# Interface mutations in an antibody Fv against a Nudix hydrolase domain

## The starting complex

The starting design is a 236-residue antibody Fv that sits across strands and loops of a Nudix hydrolase domain-containing protein from unclassified Chloroflexota. All structures and binding effects described here are computed, not measured.

Starting design: VH: QVQLVQSGAEVKKPGASVKVSCKASGYTFTYGPMNWVRQATGQGLEWMGGMNPKTGKTGYAQKFQGRVTMTTNTAISTAYMELSSLRSEDTAVYYCVRRSPLIVSISGGGNTIPWGQGTLVTVSS VL: QSVLTQPPSASGTPGQRVTISCSGSSSNIGRSGASWYQQLPGTAPKLLIYSNNFRPSGVPDRFSGSKSGTSASLAIGGLQSEDEADYYCAARDKSNSLKLVFGGGTRLTVL

Target: MQRMAYRVAGRLPSPLKRLIVRVHEAKFLVGVLGVVTDAEGRVLLFRHTYRPFAPWGLPSGLLKPNESPGDAIVREVREETGLTVEFVDILDVRSAARPRRLDVWLRCRALGGTVTPSPEVEDAAFFEFDSLPPLIVEQERFLRQHRSRLQS

Predicted starting complex, target first:
């Protein structure tokens, strides 16, 4: 069954082959998370309007078409806070089944700017690693596991 | 909205002790270290020490080691600095200050790092 | 204990750009950068700049900061009479994560 379907698809025009793939294959949203540090080694966190019990978290967003993960996190931080950051490297890539999402965890450095309000982010602040507020378990674990790399 | 409110001015005799309080409001008290800085009249700023209320760790300037104790009461969001064996040269304004930037409300105004209003301690005979 | 060096005074006329220097070492400014405080007469100090070049909300954009190696600089553009104050640089120190070191202060006069 599957081998015969591949042979039939191989004879189709490229636009139709692409449509068949889009219908049959699993689709993932691509999320980006930024671990942004300043010159003092503090971590940027956003206080989200949406989360009453664990409101502080890492800058995050969804990847847009024709956008690199580095560009996405730079855009998200600028849109939500007015801060300018630079992408440094990718720390990890993780997938989740519910929702189907691929998360790219990015190391970034803060370059400058003034923190300004946005509708989705009530507050933004740089926290010392020894004074982090409660975060969701995944983010707390991630920061702990990568602390030495983030502070070098 | 973020405020650090200190206890009132004190007059002490040489050899006595003073305990200055600093009550924080408008933010979660454990989200950064509290520092104490003093300033004699016409002089510069002098770091006395700091305390991390989340970890309980303290660090004191060598000049004050053995004479200063910094504590907190997290239940009431208050930091304390106690200086013993007072001398006339301890006459100064004493400030509490947070080191890390604080954001109280982006919609309510600017992002500020408050200093306390200062507590004048006068040591005289 | 003050390892940060500032000029004791500076001056300018309204509208000018004034720069205040701060010299430190690899154990403080070189490692962790610098912050700047303004102290108006009779008031507590106020943060102007942190992490070399960040302005807290509410600080006018005519205040700017920079770092080069182990030295930091505060620039005040479009000088105004209300900028007459004492200015202090500060830094963390490698020896103790809680420690702050201050400069001796610069008295800015607006002529």
């Amino acid at each position: 069954m599957q081998r015969m379907a591949y042979r039939v698809a191989g004879r189709l025009p490229s636009p139709l082959k692409r449509l068949i793939v889009r219908v049959h294959e699993a689709k993932f949203l691509v999320g980006v998370l930024g671990v942004v540090t300043d010159a003092e080694g503090r971590v940027l966190l956003f206080r989200h309007t949406y989360r009453p019990f664990a409101p502080w978290g890492l800058p995050s967003g969804l990847l847009k078409p024709n956008e690199s993960p580095g560009d996405a996190i730079v855009r998200e931080v600028r849109e939500e806070t007015g801060l300018t950051v630079e992408f440094v490297d990718i720390l990890d890539v993780r997938s989740a089944a519910r929702p189907r999402r691929l998360d790219v965890w990015l190391r970034c450095r803060a370059l400058g700017g003034t923190v300004t309000p946005s509708p989705e982010v009530e507050d933004a602040a740089f926290f010392e690693f020894d004074s982090l507020p409660p975060l969701i378990v995944e983010q707390e674990r991630f920061l702990r596991q990568h602390r030495s790399r983030l502070q070098s | 909205q973020v405020q650090l409110v200190q206890s009132g001015a004190e007059v002490k005799k040489p050899g006595a002790s003073v305990k200055v309080s600093c009550k924080a409001s408008g933010y979660t008290f454990t989200y950064g270290p509290m520092n104490w800085v003093r300033q004699a009249t016409g002089q510069g700023l002098e770091w006395m020490g700091g305390m991390n209320p989340k970890t309980g760790k303290t660090g004191y300037a060598q000049k004050f080691q053995g004479r200063v104790t910094m504590t907190t009461n997290t239940a009431i969001s208050t930091a304390y600095m106690e200086l013993s064996s007072l001398r006339s040269e301890d006459t100064a304004v004493y400030y509490c200050v947070r080191r890390s930037p604080l954001i109280v409300s982006i919609s309510g105004g600017g992002n500020t790092i408050p200093w306390g209003q200062g507590t004048l301690v006068t040591v005289s005979s | 204990q003050s390892v940060l060096t500032q000029p004791p005074s500076a001056s300018g006329t309204p509208g000018q750009r004034v720069t205040i220097s701060c010299s430190g070492s690899s154990s403080n400014i070189g490692r962790s950068g610098a912050s700047w405080y303004q102290q108006l007469p009779g008031t507590a100090p106020k943060l102007l700049i942190y992490s070399n070049n960040f302005r807290p909300s509410g600080v006018p954009d005519r205040f700017s900061g920079s770092k080069s190696g182990t030295s930091a600089s505060l620039a005040i553009g479009g000088l105004q009479s209300e900028d007459e104050a004492d200015y202090y640089c500060a830094a963390r120190d490698k020896s103790n994560s809680l420690k702050l070191v201050f400069g001796g202060g610069t008295r800015l006069t607006v002529l």

Binder residues carry H: (heavy) or L: (light), target residues have no prefix, and numbering is sequential along each chain.

CDR-H3 runs alongside Pro117 and Val121 to Asp123, while CDR-H1 and CDR-H2 meet the region from Phe127 to Pro134. H:Arg99 forms a salt bridge with Glu128, and L:Arg92 with both Glu40 and Glu128. L:Phe54 rests against Leu83, Ala110, Leu111, Gly112 and Phe126. Each round mutates the best design so far, called the reference, and is compared with it.

## Phe126 and the acidic surfaces around it

In round 1, the predicted outcome of H:L102I with L:Y50F is a gain in binding. In CDR-H3, the leucine has no steady contact, whereas isoleucine grazes Ala124 and Ala125; its β-branching may favor an extended backbone beside this strand. The framework ring at L:50 sheds its hydroxyl and stays against Phe126. Neither effect is isolated, and both mutations enter the reference.

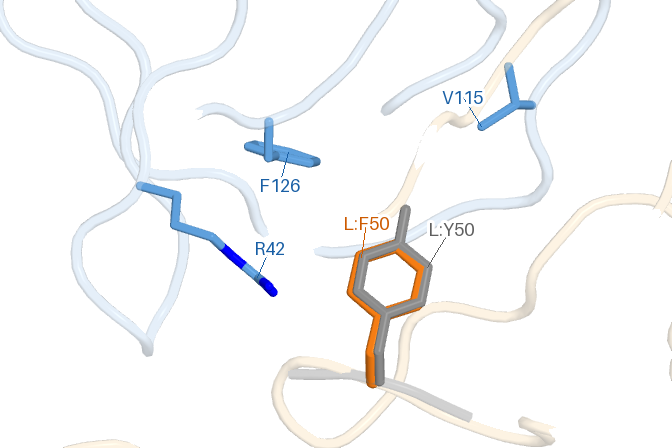
L:Y50F beside Arg42, Val115 and Phe126, with the old side chain gray, the new one orange and target residues blue. The close-ups each come from a single predicted structure, whose polar contacts are dashed; the text counts only contacts that most of the models share.

Round 2 places L:R92E on the binder, and predicted binding is down against the reference. The CDR-L3 arginine pairs with Glu40 and Glu128, despite lying near Arg42. Glutamate replaces both salt bridges with like-charge encounters, the probable cause of the decline.

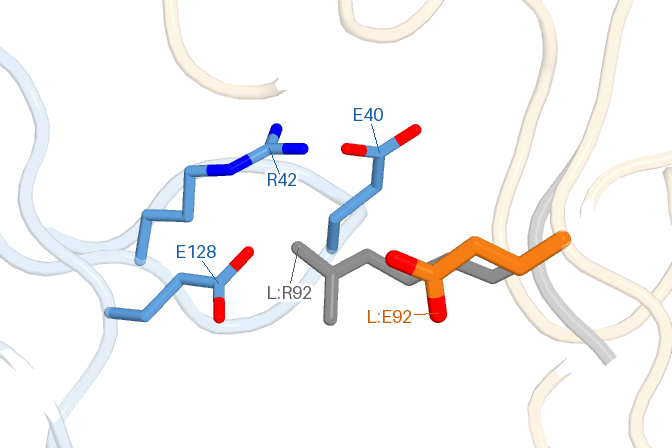
L:R92E with Glu40, Arg42 and Glu128.

Checked in silico in round 3, H:Y31I with H:V104K looks like a downgrade. In CDR-H1, isoleucine keeps the tyrosine's contact with Phe127 but not those with Pro133 and Pro134. In CDR-H3, lysine adds a hydrogen bond to the Val121 backbone but gives up the valine's packing against Val115 and Asp123. Reduced packing at either site could be responsible.

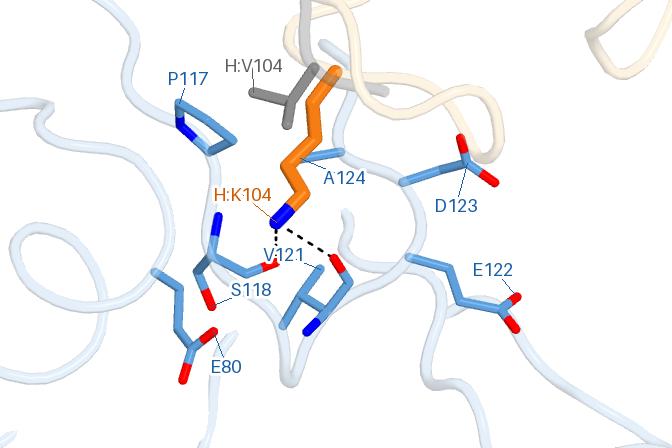
H:V104K near Pro117, Val121, Asp123 and Ala124.

The round 4 variant, H:S100D, is predicted to be strongly affinity-lowering. This CDR-H3 serine only brushes Arg42, Phe126 and Glu128. Aspartate gains a salt bridge with Arg42 but lies close to Glu40 and Glu128, and H:Val104 loses contact with Val115 and Pro117. Repulsion from two carboxylates plausibly outweighs one new ion pair.

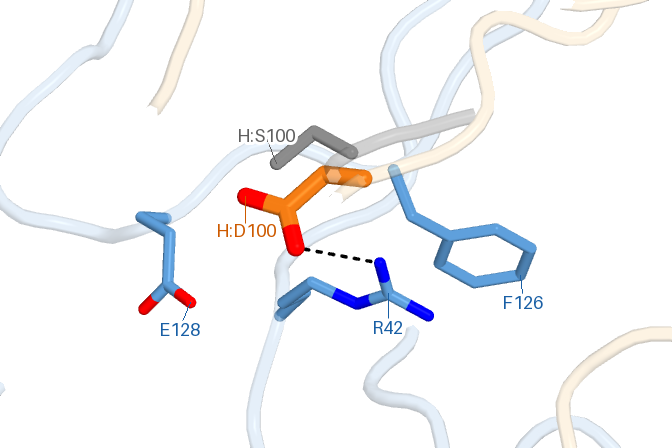
H:S100D among Arg42, Phe126 and Glu128.

In round 5, the computed outcome of L:S32Y is a gain in binding. The CDR-L1 serine scarcely reaches Ala39 and Glu40, whereas tyrosine lies against Glu40, probably covering more of this loop without adding charge. Heavy-chain contacts also rearrange, with H:Ser100 meeting Glu128 and H:Ile103 leaving Phe126. The mutation is carried forward.

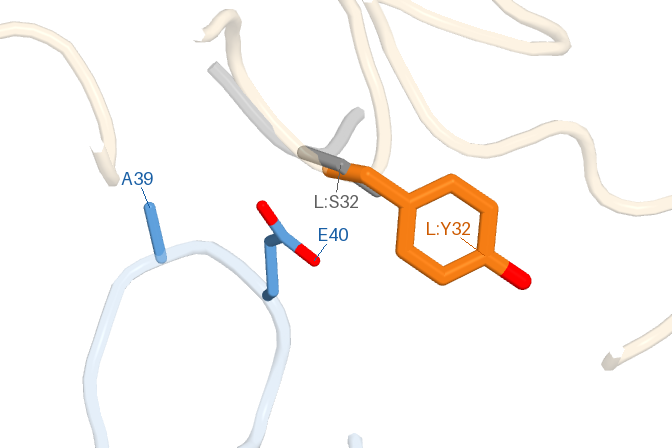
L:S32Y next to Ala39 and Glu40.

## The CDR-L2 patch and the strand beside CDR-H3

With H:T55A and L:F54V in round 6, modelled binding falls below the reference. Alanine removes only a faint CDR-H2 contact with Asp130. Valine in CDR-L2 keeps Gly112 but loses Leu83, Ala110, Leu111 and Phe126. It seems too short to span this largely nonpolar patch, although the two mutations are not separated.

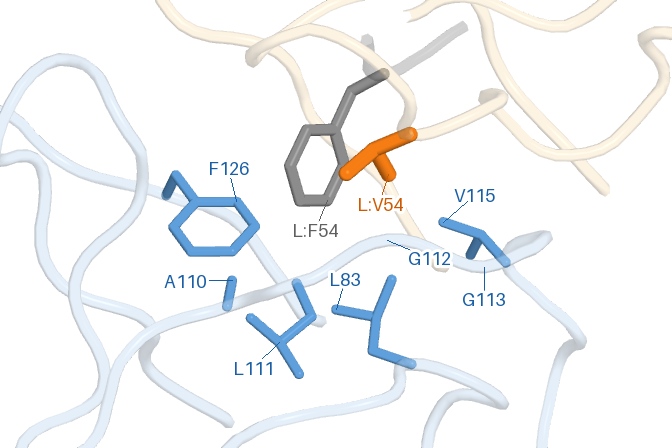
L:F54V facing Leu83, Ala110, Leu111, Gly112 and Phe126.

Evaluated computationally in round 7, H:K54F with L:F54M appears to be a downgrade. The CDR-H2 lysine contacts Ser131 and hydrogen-bonds to the Leu132 backbone, while its replacement merely skims Asp130. In the light chain, methionine retains Ala110, Gly112 and Phe126 but misses Leu83 and Leu111, suggesting that a flexible chain only partly substitutes for the ring. Either loss may matter.

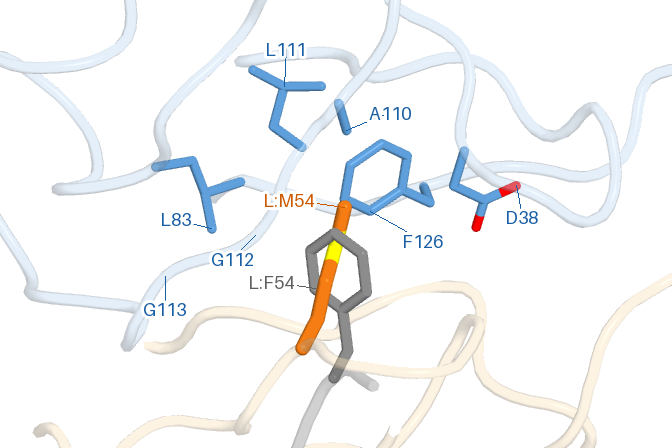
L:F54M with Leu83, Ala110, Leu111, Gly112 and Phe126.

The round 8 variant, combining H:G32L, H:S105Y and H:I106R, is modelled as affinity-enhancing. Both CDR-H3 positions previously make only glancing contacts. H:Tyr105 now lies against Val115, Pro117, Val121 and Glu122 and forms a backbone hydrogen bond with Ala124, while H:Arg106 makes a salt bridge with Asp123. Added packing and complementary charge are both plausible contributors. H:Leu32 has no steady contact, though its CDR-H1 neighbors settle against Ser131. All three mutations join the reference.

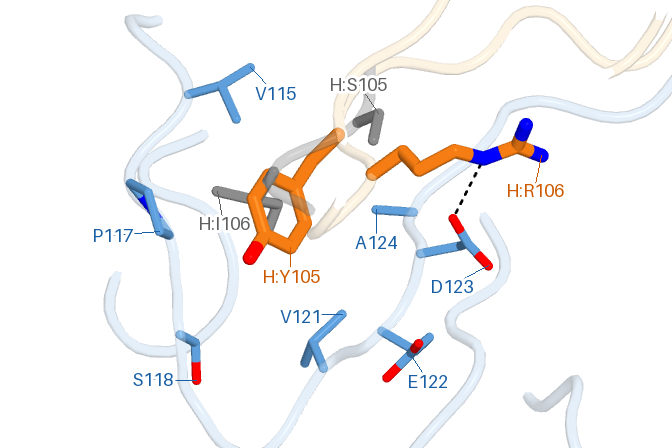
H:S105Y and H:I106R along Val115, Pro117 and Val121 to Ala124.

In round 9, the expected outcome of H:Y105A, H:R106I and L:F54I is a large loss of binding. Alanine keeps the backbone bond but packs only against Ala124, H:Ile106 cannot maintain the Asp123 salt bridge, and L:Ile54 retains only Gly112. Two regions lose contacts together, so their shares cannot be assigned.

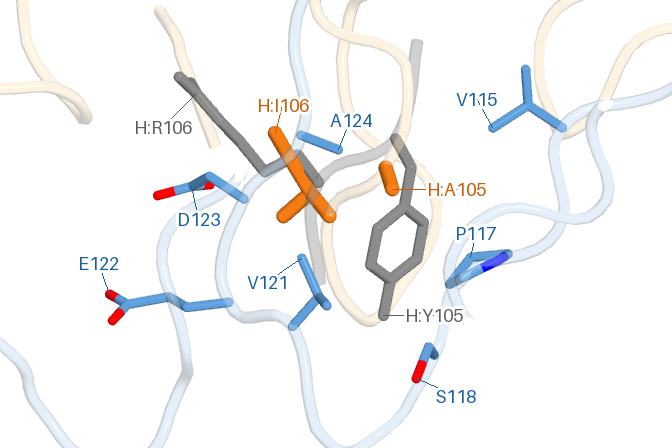
H:Y105A and H:R106I beside Val115, Pro117 and Val121 to Ala124.

Round 10 introduces H:G108S and L:F54Q, and predicted binding is far below the reference. The CDR-H3 glycine has no steady contact to lose, whereas the phenylalanine covers its whole patch. The variant cannot be placed reliably on the target, so no new contacts are available to explain the result.

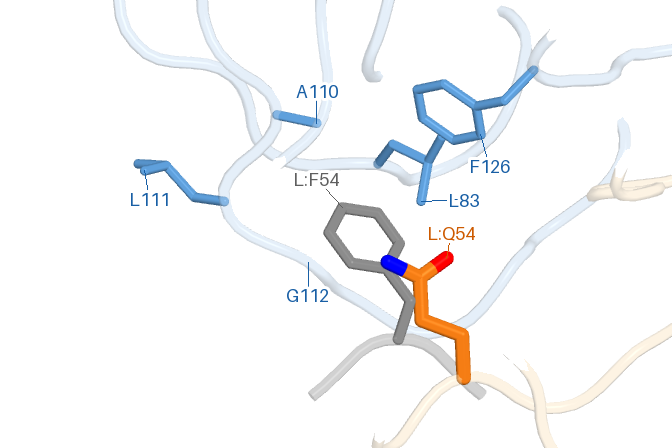
L:F54Q shown with Leu83, Ala110, Leu111, Gly112 and Phe126.

Checked in silico in round 11, the combination of H:Y27G, L:S51R and L:F54L looks like a major downgrade. L:Ser51 hydrogen-bonds to Asp38 and Arg42, in a space that may not accommodate arginine. The binder shifts, and neither new CDR-L2 residue holds a steady contact. H:27 in CDR-H1 has none before or after, though glycine could loosen that loop.

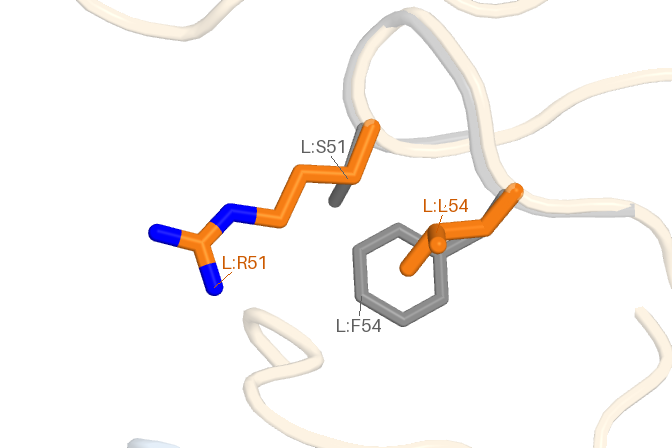
L:F54L and L:S51R, with the old binder laid onto the new pose and no target residue close enough to draw.

The round 12 variant, L:F54Q alone, is computed to be strongly affinity-lowering. Glutamine keeps only Gly112 of the ring's partners, and heavy-chain contacts with Glu122, Glu128 and Ser131 are also lost. This isolates the importance of L:Phe54: a polar amide is probably a poor match for the nonpolar surface that the ring covers.

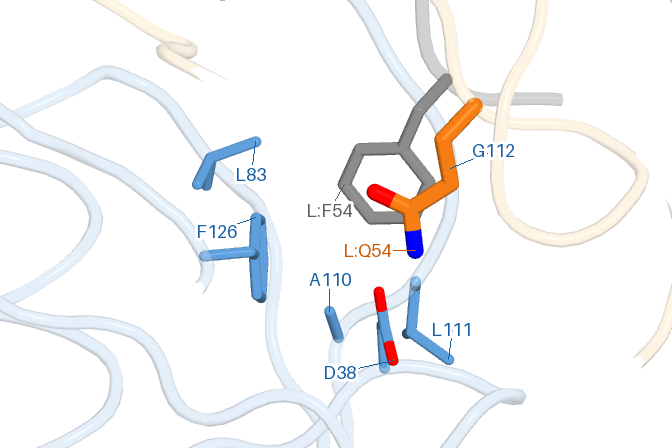
L:F54Q near Asp38, Leu83, Ala110, Leu111, Gly112 and Phe126.

In round 13, the modelled outcome of H:Y105R with L:F50Y is a large loss of binding. Arginine trades the tyrosine's packing and Ala124 backbone bond for a salt bridge with Asp123. The restored L:Tyr50 only grazes Phe126, and H:Ser100 loses its bond to the Glu128 backbone. The new ion pair apparently does not compensate, but neither mutation can be singled out.

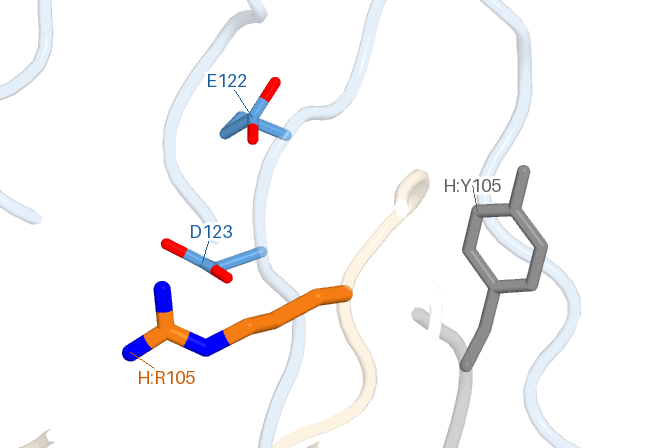
H:Y105R near Glu122 and Asp123, with the old binder laid onto the new pose.

Round 14 puts H:I103R and H:Y105T on the binder, and predicted binding is up against the reference. Where isoleucine only brushes Ala124 and Ala125, arginine forms a salt bridge with Asp123. Threonine gives up the tyrosine's contacts and hydrogen-bonds to the same aspartate. H:Arg106 gains packing and a backbone bond with Val115, while H:Ser107 releases Glu122. The ring at H:105 is thus dispensable in this setting, perhaps because Asp123 gains two complementary partners. Both mutations are retained.

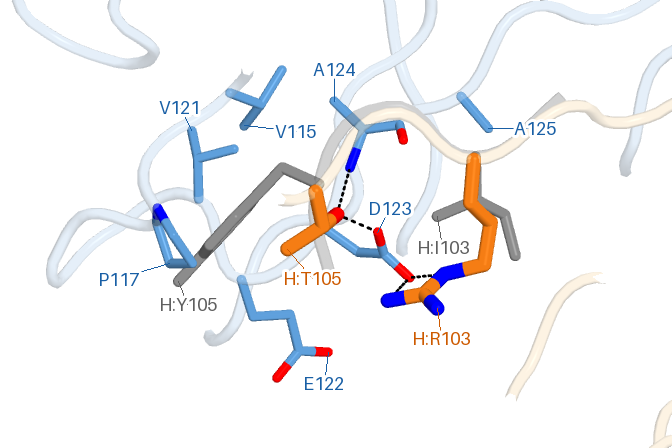
H:I103R and H:Y105T with Val115, Pro117 and Val121 to Ala125.

## The segment from Phe126 to Ser131

Assessed computationally in round 15, the set H:Y31I, H:N52D and L:G33M looks like a severe downgrade. In the reference, H:Tyr31 contacts Ser131, H:Asn52 in CDR-H2 hydrogen-bonds to Asp130, and L:Gly33 in CDR-L1 has no steady partner. Aspartate could repel Asp130, but no dependable complex emerges, so this remains conjecture.

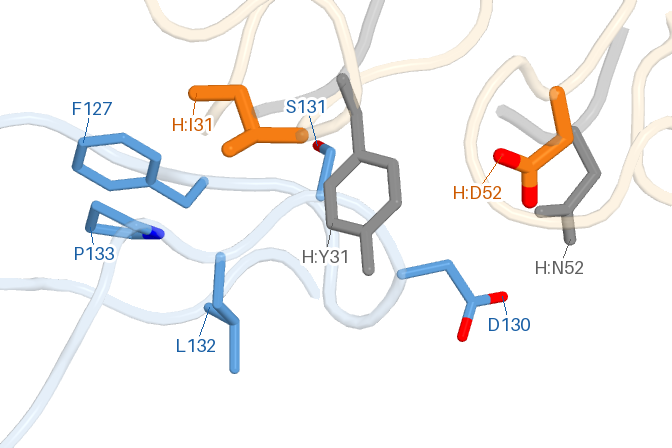
H:Y31I and H:N52D near Phe127 and Asp130 to Pro133, with the variant laid onto the reference pose.

The round 16 variant, carrying H:R99G, H:T105S and L:Y32F, is predicted to lower affinity sharply. Glycine removes the CDR-H3 arginine's packing and salt bridge with Glu128, and H:Asn52 loses Asp130. Serine still bonds to Asp123 and adds contacts with Ala124, while phenylalanine stays against Glu40. Loss of the arginine is therefore the likeliest cause, though it is not tested alone.

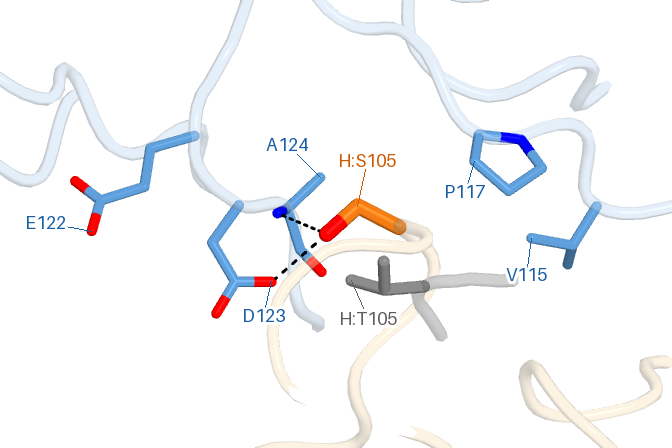
H:T105S beside Val115, Pro117, Glu122, Asp123 and Ala124.

In round 17, the computed outcome of H:N52E, H:I102V and L:R55K is a large loss of binding. Valine preserves the isoleucine's Arg42 contact and backbone bond with Phe126, and the CDR-L2 lysine, like the arginine, only skims the loop at Thr114. Glutamate forfeits the Asp130 hydrogen bond and brings negative charge near Glu128, making it the most plausible of the three causes.

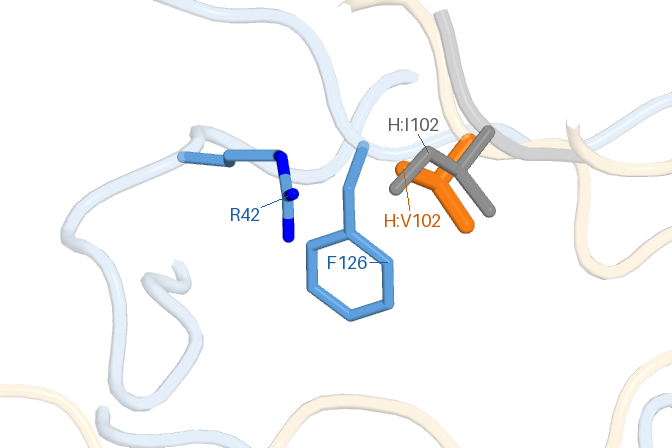
H:I102V with Arg42 and Phe126.

## The interface as a whole

The best design is the round 14 variant, predicted to bind far better than the start. Relative to that start it carries H:G32L, H:L102I, H:I103R, H:S105T, H:I106R, L:S32Y and L:Y50F, and its interface is modelled with confidence.

Final design: VH: QVQLVQSGAEVKKPGASVKVSCKASGYTFTYLPMNWVRQATGQGLEWMGGMNPKTGKTGYAQKFQGRVTMTTNTAISTAYMELSSLRSEDTAVYYCVRRSPIRVTRSGGGNTIPWGQGTLVTVSS VL: QSVLTQPPSASGTPGQRVTISCSGSSSNIGRYGASWYQQLPGTAPKLLIFSNNFRPSGVPDRFSGSKSGTSASLAIGGLQSEDEADYYCAARDKSNSLKLVFGGGTRLTVL

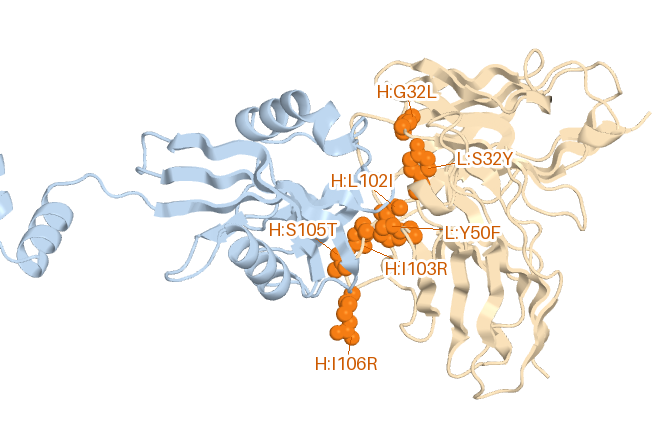
The final complex, with the target pale blue, the binder pale orange and side chains that differ from the start as orange spheres.

The predictions favor a binder that meets this target's acidic residues with positive charges or neutral hydrogen-bond donors: L:Arg92 at Glu40, H:Arg99 at Glu128, H:Arg103 and H:Thr105 at Asp123, H:Asn52 at Asp130, and the small L:Ser51 at Asp38. They also favor aromatic packing, most clearly L:Phe54 across Ala110, Leu111, Gly112 and Phe126, supported by L:Phe50 on Phe126 and L:Tyr32 on Glu40. In CDR-H3, the β-branched H:Ile102 and H:Val104, together with H:Arg106, pair their backbones with the target.

The changes most clearly disfavored are carboxylates at L:92 or H:100, and probably H:52, and replacement of L:Phe54, where every aliphatic or polar substitute tried belongs to a variant with weaker predicted binding. A new salt bridge is not sufficient in these models when it comes with nearby repulsion or uncompensated loss of packing.